# Side-chain substitutions in a minibinder against aminoglycoside-2''-adenylyltransferase

The target was the aminoglycoside-2''-adenylyltransferase of Kribbella.

Target sequence: MHLEVLNAVRALFAAYPSRYWIAGGWALDLFADRVRRPHTDVDVLVLARDLDLVAATFTDPRPTVENPNTGDQRPWEPGETLTPGPDVLAFPDDLFPAPVRIILAASDGDDWIYHRGRGTVRKPLDEITLTTTDGIPYLAPELVLLFKSRSDRPKDTDDFNDVAANLDPTRRAWLHDHIAPRHPNHPWLPALT

Starting binder sequence: SKLKKMLEKEYAMYDSKWEVYSEAAKNTQKKIDALKKKMASEGATPEDKAELAKLKSNYKTQKAKAEKYYKEKMAVKEKLKKQ

Folding the sequences together gives this model.
Amino acid sequence: MHLEVLNAVRALFAAYPSRYWIAGGWALDLFADRVRRPHTDVDVLVLARDLDLVAATFTDPRPTVENPNTGDQRPWEPGETLTPGPDVLAFPDDLFPAPVRIILAASDGDDWIYHRGRGTVRKPLDEITLTTTDGIPYLAPELVLLFKSRSDRPKDTDDFNDVAANLDPTRRAWLHDHIAPRHPNHPWLPALT
Amino acid sequence: SKLKKMLEKEYAMYDSKWEVYSEAAKNTQKKIDALKKKMASEGATPEDKAELAKLKSNYKTQKAKAEKYYKEKMAVKEKLKKQ
Repeated sequence: MHLEVLNAVRALFAAYPSRYWIAGGWALDLFADRVRRPHTDVDVLVLARDLDLVAATFTDPRPTVENPNTGDQRPWEPGETLTPGPDVLAFPDDLFPAPVRIILAASDGDDWIYHRGRGTVRKPLDEITLTTTDGIPYLAPELVLLFKSRSDRPKDTDDFNDVAANLDPTRRAWLHDHIAPRHPNHPWLPALT
Repeated sequence: SKLKKMLEKEYAMYDSKWEVYSEAAKNTQKKIDALKKKMASEGATPEDKAELAKLKSNYKTQKAKAEKYYKEKMAVKEKLKKQ
């Protein structure tokens, strides 16, 4: 498995004093213990409450605020708060084998929080965390797939199809229970029962 | 001690920065070498010349930062030996 970019992220975050997670399609590859497809970038999740630690750690290289729809970049202003969901930080693209981005999660005490319209999804931070034998932390697959369940991109459905059969019953039930109430006809639900 | 823990965190910070810029410089040098080979075998376009200039500028900055953070890392290591 060619993990050059993940090793670069591990080096980048070596001095970061709080929790981080490899997210997105790379997290699913780590769960499957194989590279399933090419990835164009690496998403790294941090807690929004830790943004002061992010700013203090990453003075050089320093990330910019990226519009995830256009790719447009702007400076991240001192003391600026960022919103979980819409706001993304991007590291300079000349430093890594692929683009490296920080995405944000809300939290409450020891829980990860995900606000979805009227509802709030929550899960203990220890339960969203998996770790490779080499110590790389990554998001549990049911979280990654929950995020992707809102997407109509073919690659996100391919990611689901590649991973769903390998979810243990607890993860599968959790994912089902957090898709079905809002989307009772979601095409992934038959595979989660 | 508190001082030793502060120095260990400082070392880790400089070591992380050193590794980021050292690896970036290695990758940029590979891109420079590949582009030079392409230009020699296929002829240099204006786009190739602009890209080479950009890569050389990136390399210079990355190398300078790698050297800076290596020196800072080693200065902290010397302070740690005295603890």

Nothing was tested at the bench: all structures and effects on binding were a model's predictions.

## 1. Tyr21Glu + Lys65Tyr

In the starting binder, the first incumbent, Tyr21 on helix 1 hydrogen-bonded to target Asp60 and packed against target loop residues Asp60, Pro61 and Leu95. Binder Lys65, on helix 2, formed a salt bridge with the same aspartate. Replacing both was computed to be strongly unfavorable, and no reliable pose emerged. Removing a positive charge and adding a negative one beside Asp60 probably hurt, although neither substitution was tested alone.

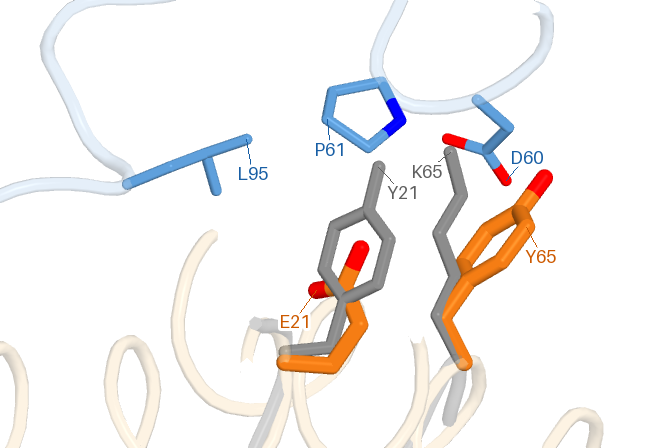
Tyr21Glu + Lys65Tyr overlaid on the incumbent's pose, with old side chains gray, new ones orange, and target Asp60, Pro61 and Leu95 blue. The close-ups each come from a single predicted structure, whose polar contacts are dashed; the description keeps to bonds found in a majority of the models.

## 2. Ser16Phe

Binder Ser16, on helix 1, hydrogen-bonded to the backbone of Ala11 and Leu12 in a target helix. The phenylalanine design greatly underperformed the incumbent in silico and could not be placed with confidence. Its ring had no hydroxyl to maintain those bonds, a likely source of the penalty.

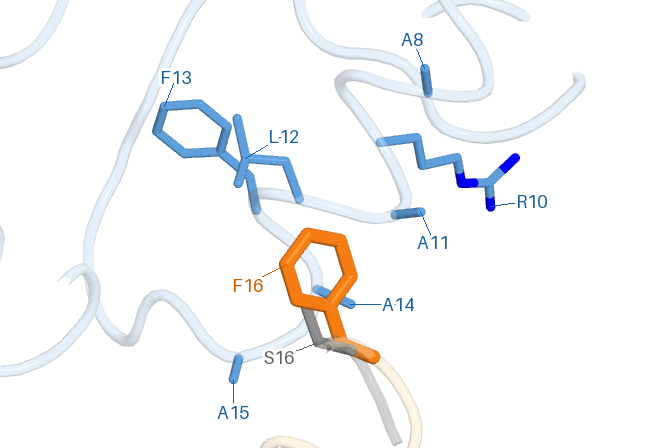
Ser16Phe overlaid on the incumbent's pose, near target Ala11, Leu12 and Ala15.

## 3. Ala12Tyr + Ser16Ile

Binder Ala12 only grazed target Ala15, one helical turn from the backbone-bonding serine. Substituting both had a roughly neutral predicted effect, and the incumbent stayed. Each new side chain packed against target Ala14 and Ala15. That nonpolar contact may have offset losing the serine's bonds, along with the packing of binder Glu19 on target Ala11 and binder Val20 on target Leu12.

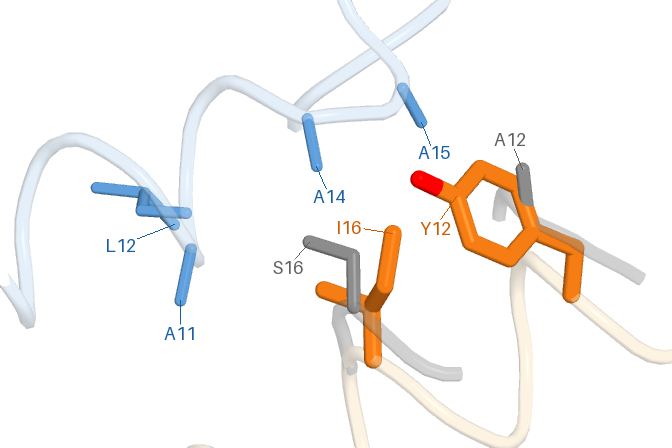
Ala12Tyr + Ser16Ile beside target Ala11, Leu12, Ala14 and Ala15.

## 4. Glu19Phe + Tyr21His

On binder helix 1, Glu19 rested against target Ala11, while Tyr21 spanned target Asp60, Pro61 and Leu95. This design was a much poorer predicted binder, with no dependable pose. Histidine may have been too short to replace the tyrosine, but the phenylalanine could also have contributed.

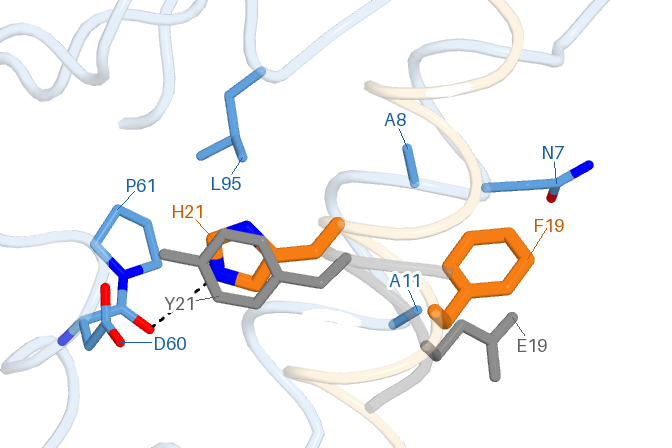
Glu19Phe + Tyr21His with target Ala11, Asp60, Pro61 and Leu95.

## 5. Val20Leu

Binder Val20 sat among the hydrophobic side chains of target Leu12, Pro61 and Phe96. The predicted effect of leucine was negative. The binding arrangement became uncertain, suggesting that this hollow required a particular shape as well as nonpolar character.

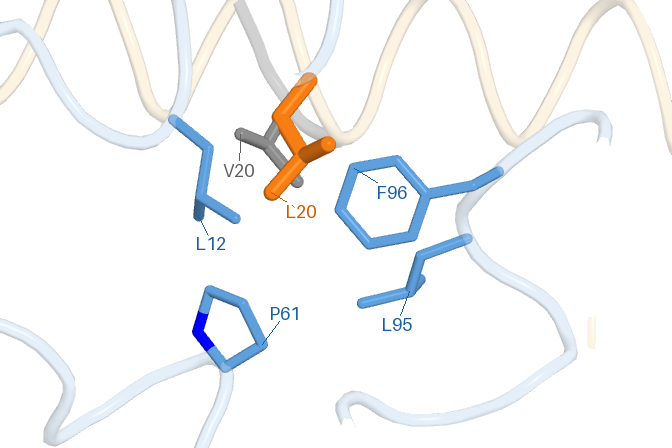
Val20Leu among target Leu12, Pro61, Leu95 and Phe96.

## 6. Met13His

Met13, on binder helix 1, made only glancing contact with target Ala15. Histidine here was computed to be highly unfavorable and yielded no trustworthy pose. So marginal a contact did not explain so large a loss.

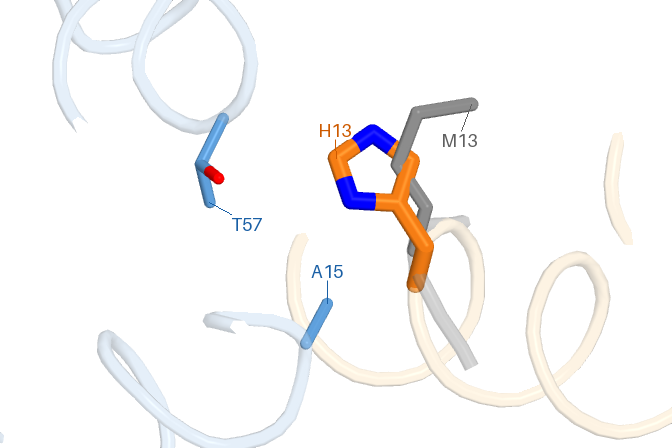
Met13His overlaid on the incumbent's pose, near target Ala15 and Thr57.

## 7. Ser16Asn + Lys65Arg

Binder Ser16 bonded to the target backbone at Ala11 and Leu12, and binder Lys65 paired with target Asp60. In silico, the double substitution underperformed by a wide margin, leaving the pose unresolved. Polarity and charge were preserved, so altered geometry at either site was a plausible cause.

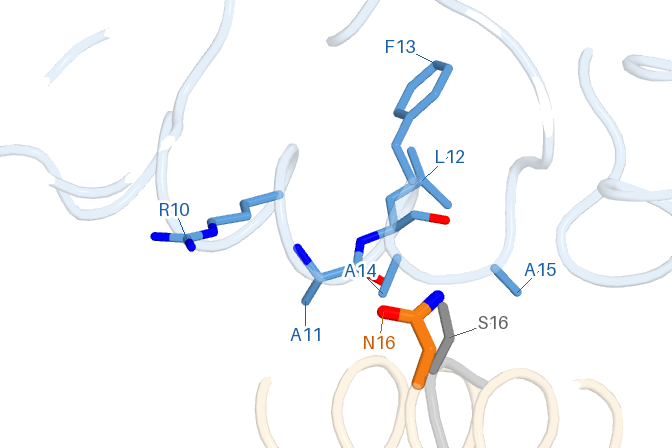
Ser16Asn overlaid on the incumbent's pose, along target Arg10 to Ala15.

## 8. Ser16Glu + Lys65Arg

Arginine again replaced the binder's salt-bridging lysine, while glutamate replaced its backbone-bonding serine. The result was a far poorer predicted binder that lacked a credible pose. A carboxylate cannot donate hydrogen bonds to backbone carbonyls, which may have mattered, though the shared arginine could account for both this result and the previous one.

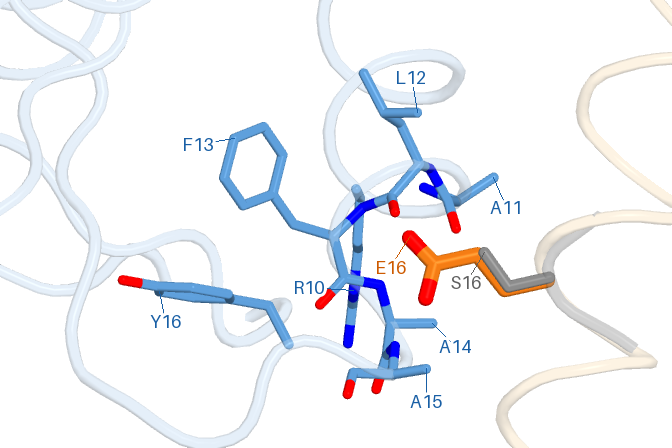
Ser16Glu overlaid on the incumbent's pose, along target Arg10 to Tyr16.

## 9. Asn27Val

Farther along binder helix 1, Asn27 lightly brushed target Glu4. Valine was computed to be unfavorable, and no contacts could be assigned with confidence. A nonpolar, β-branched residue may have been ill suited to this helical position at the interface rim.

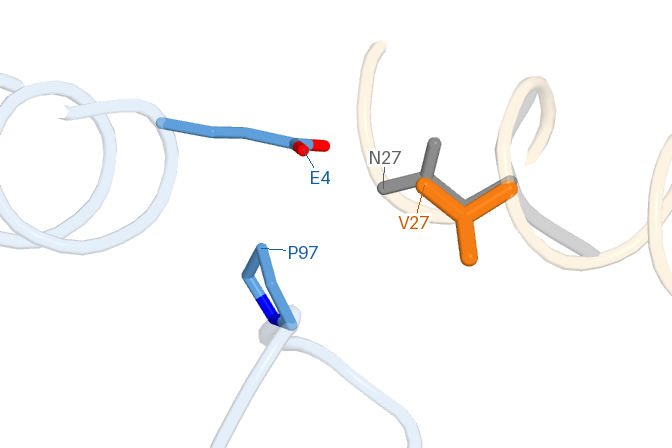
Asn27Val overlaid on the incumbent's pose, near target Glu4 and Pro97.

## 10. Glu19Asp

Binder Glu19 lay against target Ala11; aspartate offered the same charge on a shorter chain. The design underperformed in silico. Asp19 scarcely reached the alanine, and binder Ser16 lost its bond to the backbone of target Leu12. The glutamate's methylene groups had probably supplied the useful contact.

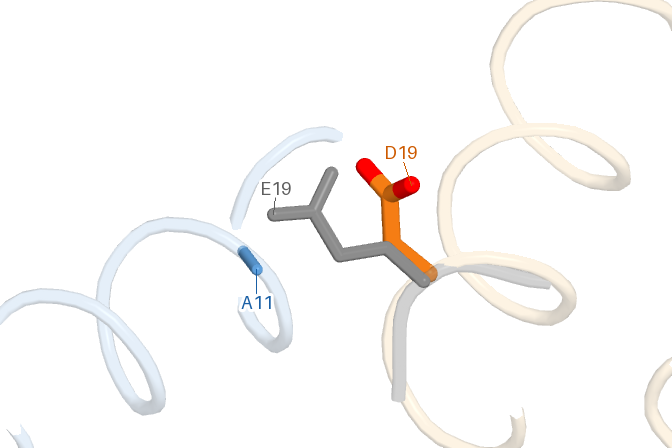
Glu19Asp opposite target Ala11.

## 11. Gln62Lys + Tyr69Arg

On binder helix 2, Gln62 hydrogen-bonded to the side chain and backbone of target Asp94, while Tyr69 bonded to and leaned against target Asp60. The predicted effect of replacing them was strongly negative, with no reliable pose. Placing positive charges opposite the aspartates apparently could not make up for the original contacts, though either substitution might have been responsible.

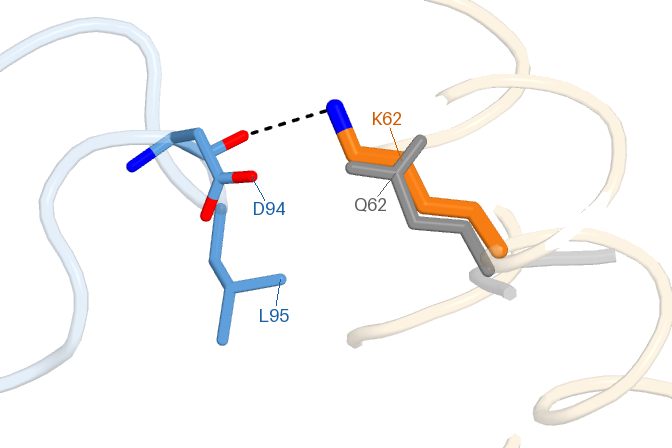
Gln62Lys beside target Asp94 and Leu95.

## 12. Glu19Leu

Leucine replaced the charged binder residue that lay on target Ala11. This design far outperformed the starting sequence in silico and became the incumbent. Leu19 packed against the same alanine, and binder Lys17 gained a hydrogen bond to the backbone of target Asp60. Leucine likely covered the alanine's methyl group without the cost of stripping water from a carboxylate.

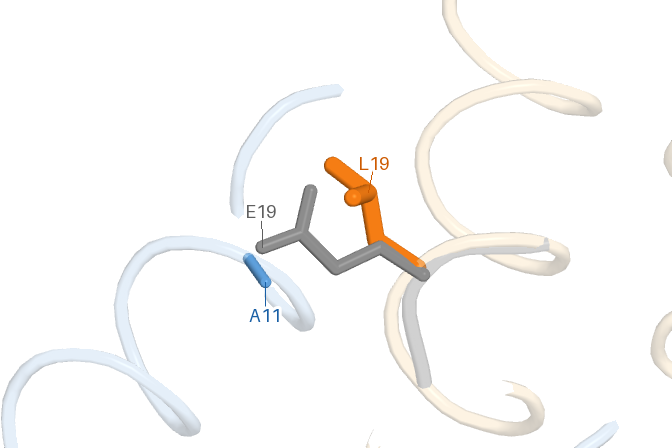
Glu19Leu opposite target Ala11.

## 13. Val20Ile

With Leu19 in place, binder Val20 still nestled against target Leu12, Pro61 and Phe96. Isoleucine made a poorer predicted binder. It kept those neighbors and also reached target Leu95, but binder Lys17 lost its backbone bond to target Asp60. As with leucine at this position, the extra carbon may have disturbed a close fit.

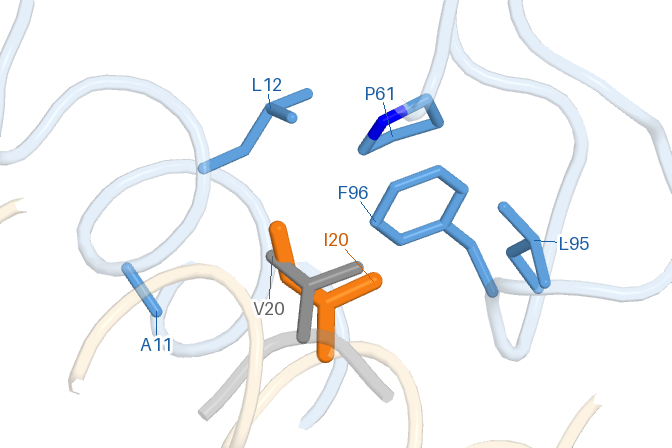
Val20Ile among target Ala11, Leu12, Pro61, Leu95 and Phe96.

## 14. Asn58His + Tyr69His

On binder helix 2, Asn58 touched target Asp94, and Tyr69 packed and hydrogen-bonded with target Asp60. The pair of histidines was computed to be unfavorable. Both preserved the local contacts, yet binder Lys17 lost its backbone bond to target Asp60, and binder Leu19 no longer packed against target Ala11. A small shift of the whole binder might explain those losses on the other helix.

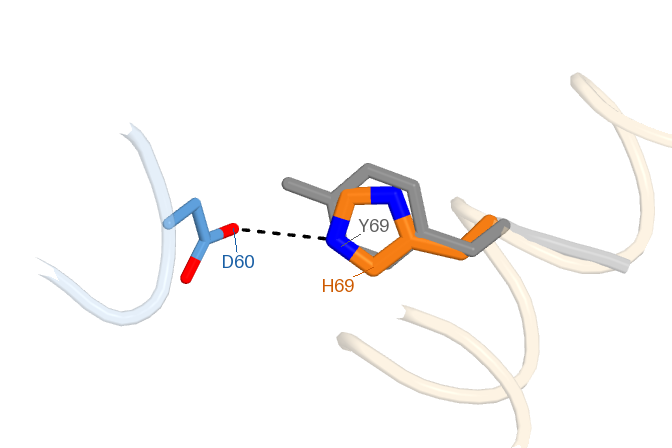
Tyr69His beside target Asp60.

## 15. Glu23Met + Asn27His

On binder helix 1, Glu23 had no consistent partner, and Asn27 merely skimmed target Glu4 and Pro97. Together the substitutions gave a better predicted binder, which became the incumbent. Met23 lay against target Asn7 and Ala8, His27 met target Pro97, and binder Val20 gained contact with target Ala11. Extending the packed surface probably helped, although the credit could not be divided.

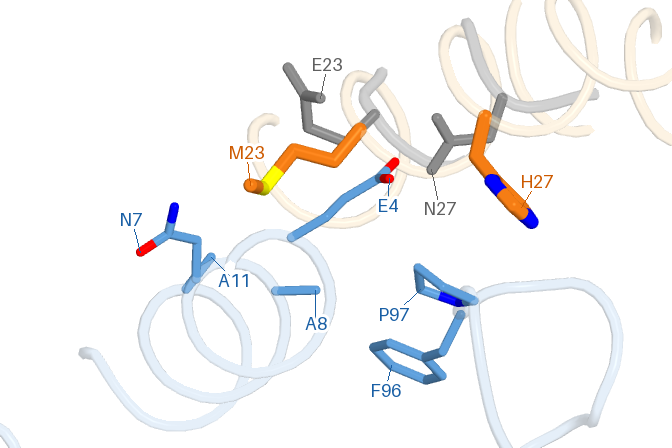
Glu23Met + Asn27His with target Glu4, Asn7, Ala8 and Pro97.

## 16. Ser16Tyr

In the new incumbent, Ser16 still bonded to the backbone of target Ala11 and Leu12. Tyrosine had a negative predicted effect. It packed against target Leu12, Ala15, Thr57 and Phe58 and hydrogen-bonded to the Thr57 backbone. However, binder Lys17 traded its backbone bond with target Asp60 for packing, while binder Val20 and Gln62 lost their packing on target Ala11 and Leu95, respectively. The ring seemed to be accommodated at the expense of the surrounding fit.

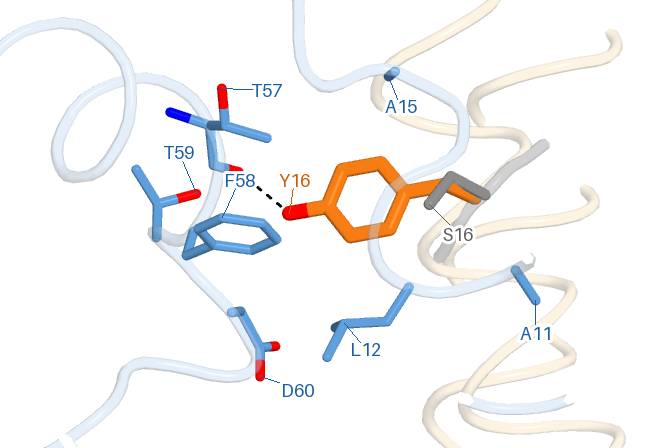
Ser16Tyr among target Ala11, Leu12, Ala15, Thr57 and Phe58.

## 17. Lys17Ser + Tyr69Lys

Binder Lys17 hydrogen-bonded to target Thr59 and the backbone of target Asp60, the aspartate also held by binder Tyr69. The design roughly matched the incumbent in silico and did not replace it. Ser17 kept only the backbone bond, and Lys69 formed a salt bridge with the aspartate. Binder His27 gained a hydrogen bond to target Glu4, while binder Gln62 and Lys65 lost packing on target Leu95 and Asp60, respectively. Gains and losses presumably balanced.

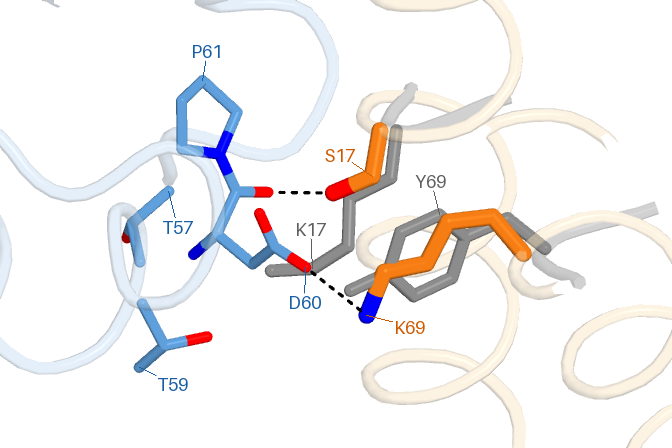
Lys17Ser + Tyr69Lys beside target Thr57, Thr59, Asp60 and Pro61.

## The final design and the target's preferences

The best overall was design 15, which carried Glu19Leu + Glu23Met + Asn27His. It was a far better predicted binder than the start, with a confidently modelled interface.

Final binder sequence: SKLKKMLEKEYAMYDSKWLVYSMAAKHTQKKIDALKKKMASEGATPEDKAELAKLKSNYKTQKAKAEKYYKEKMAVKEKLKKQ

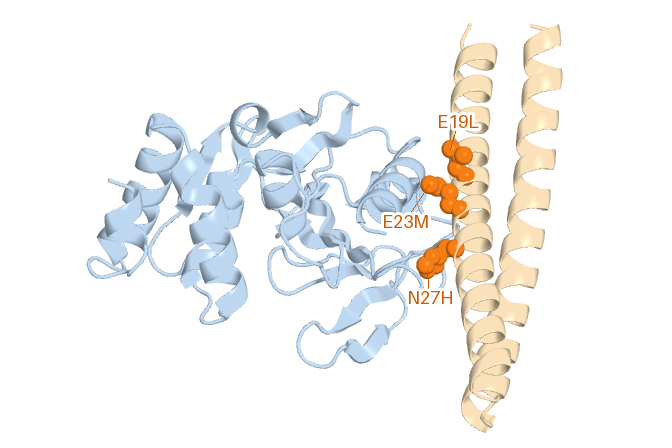
The final complex, with the target pale blue, the binder pale orange, and the Glu19Leu, Glu23Met and Asn27His side chains as orange spheres.

The predictions favored a largely nonpolar face on binder helix 1. Leu19 over target Ala11 gave the clearest gain, compact Val20 suited the hollow formed by target Leu12, Pro61 and Phe96, and Met23 with His27 extended the contact to target Asn7, Ala8 and Pro97.

Around that face, they favored well-placed polar groups: binder Ser16 against the target helix backbone, binder Gln62 at target Asp94, and binder Lys17, Tyr21, Lys65 and Tyr69 around target Asp60. Ala12Tyr + Ser16Ile and Lys17Ser + Tyr69Lys were tolerated as pairs, without benefit.

In the binder, the predictions argued against acids at position 19, larger side chains at 20, aromatic rings at 16, histidine at 13 and valine at 27. Every design that altered Tyr21, Gln62 or Lys65 also greatly underperformed in silico, although each carried a second substitution. Throughout, preserving the existing fit appeared to matter more than simply adding contacts.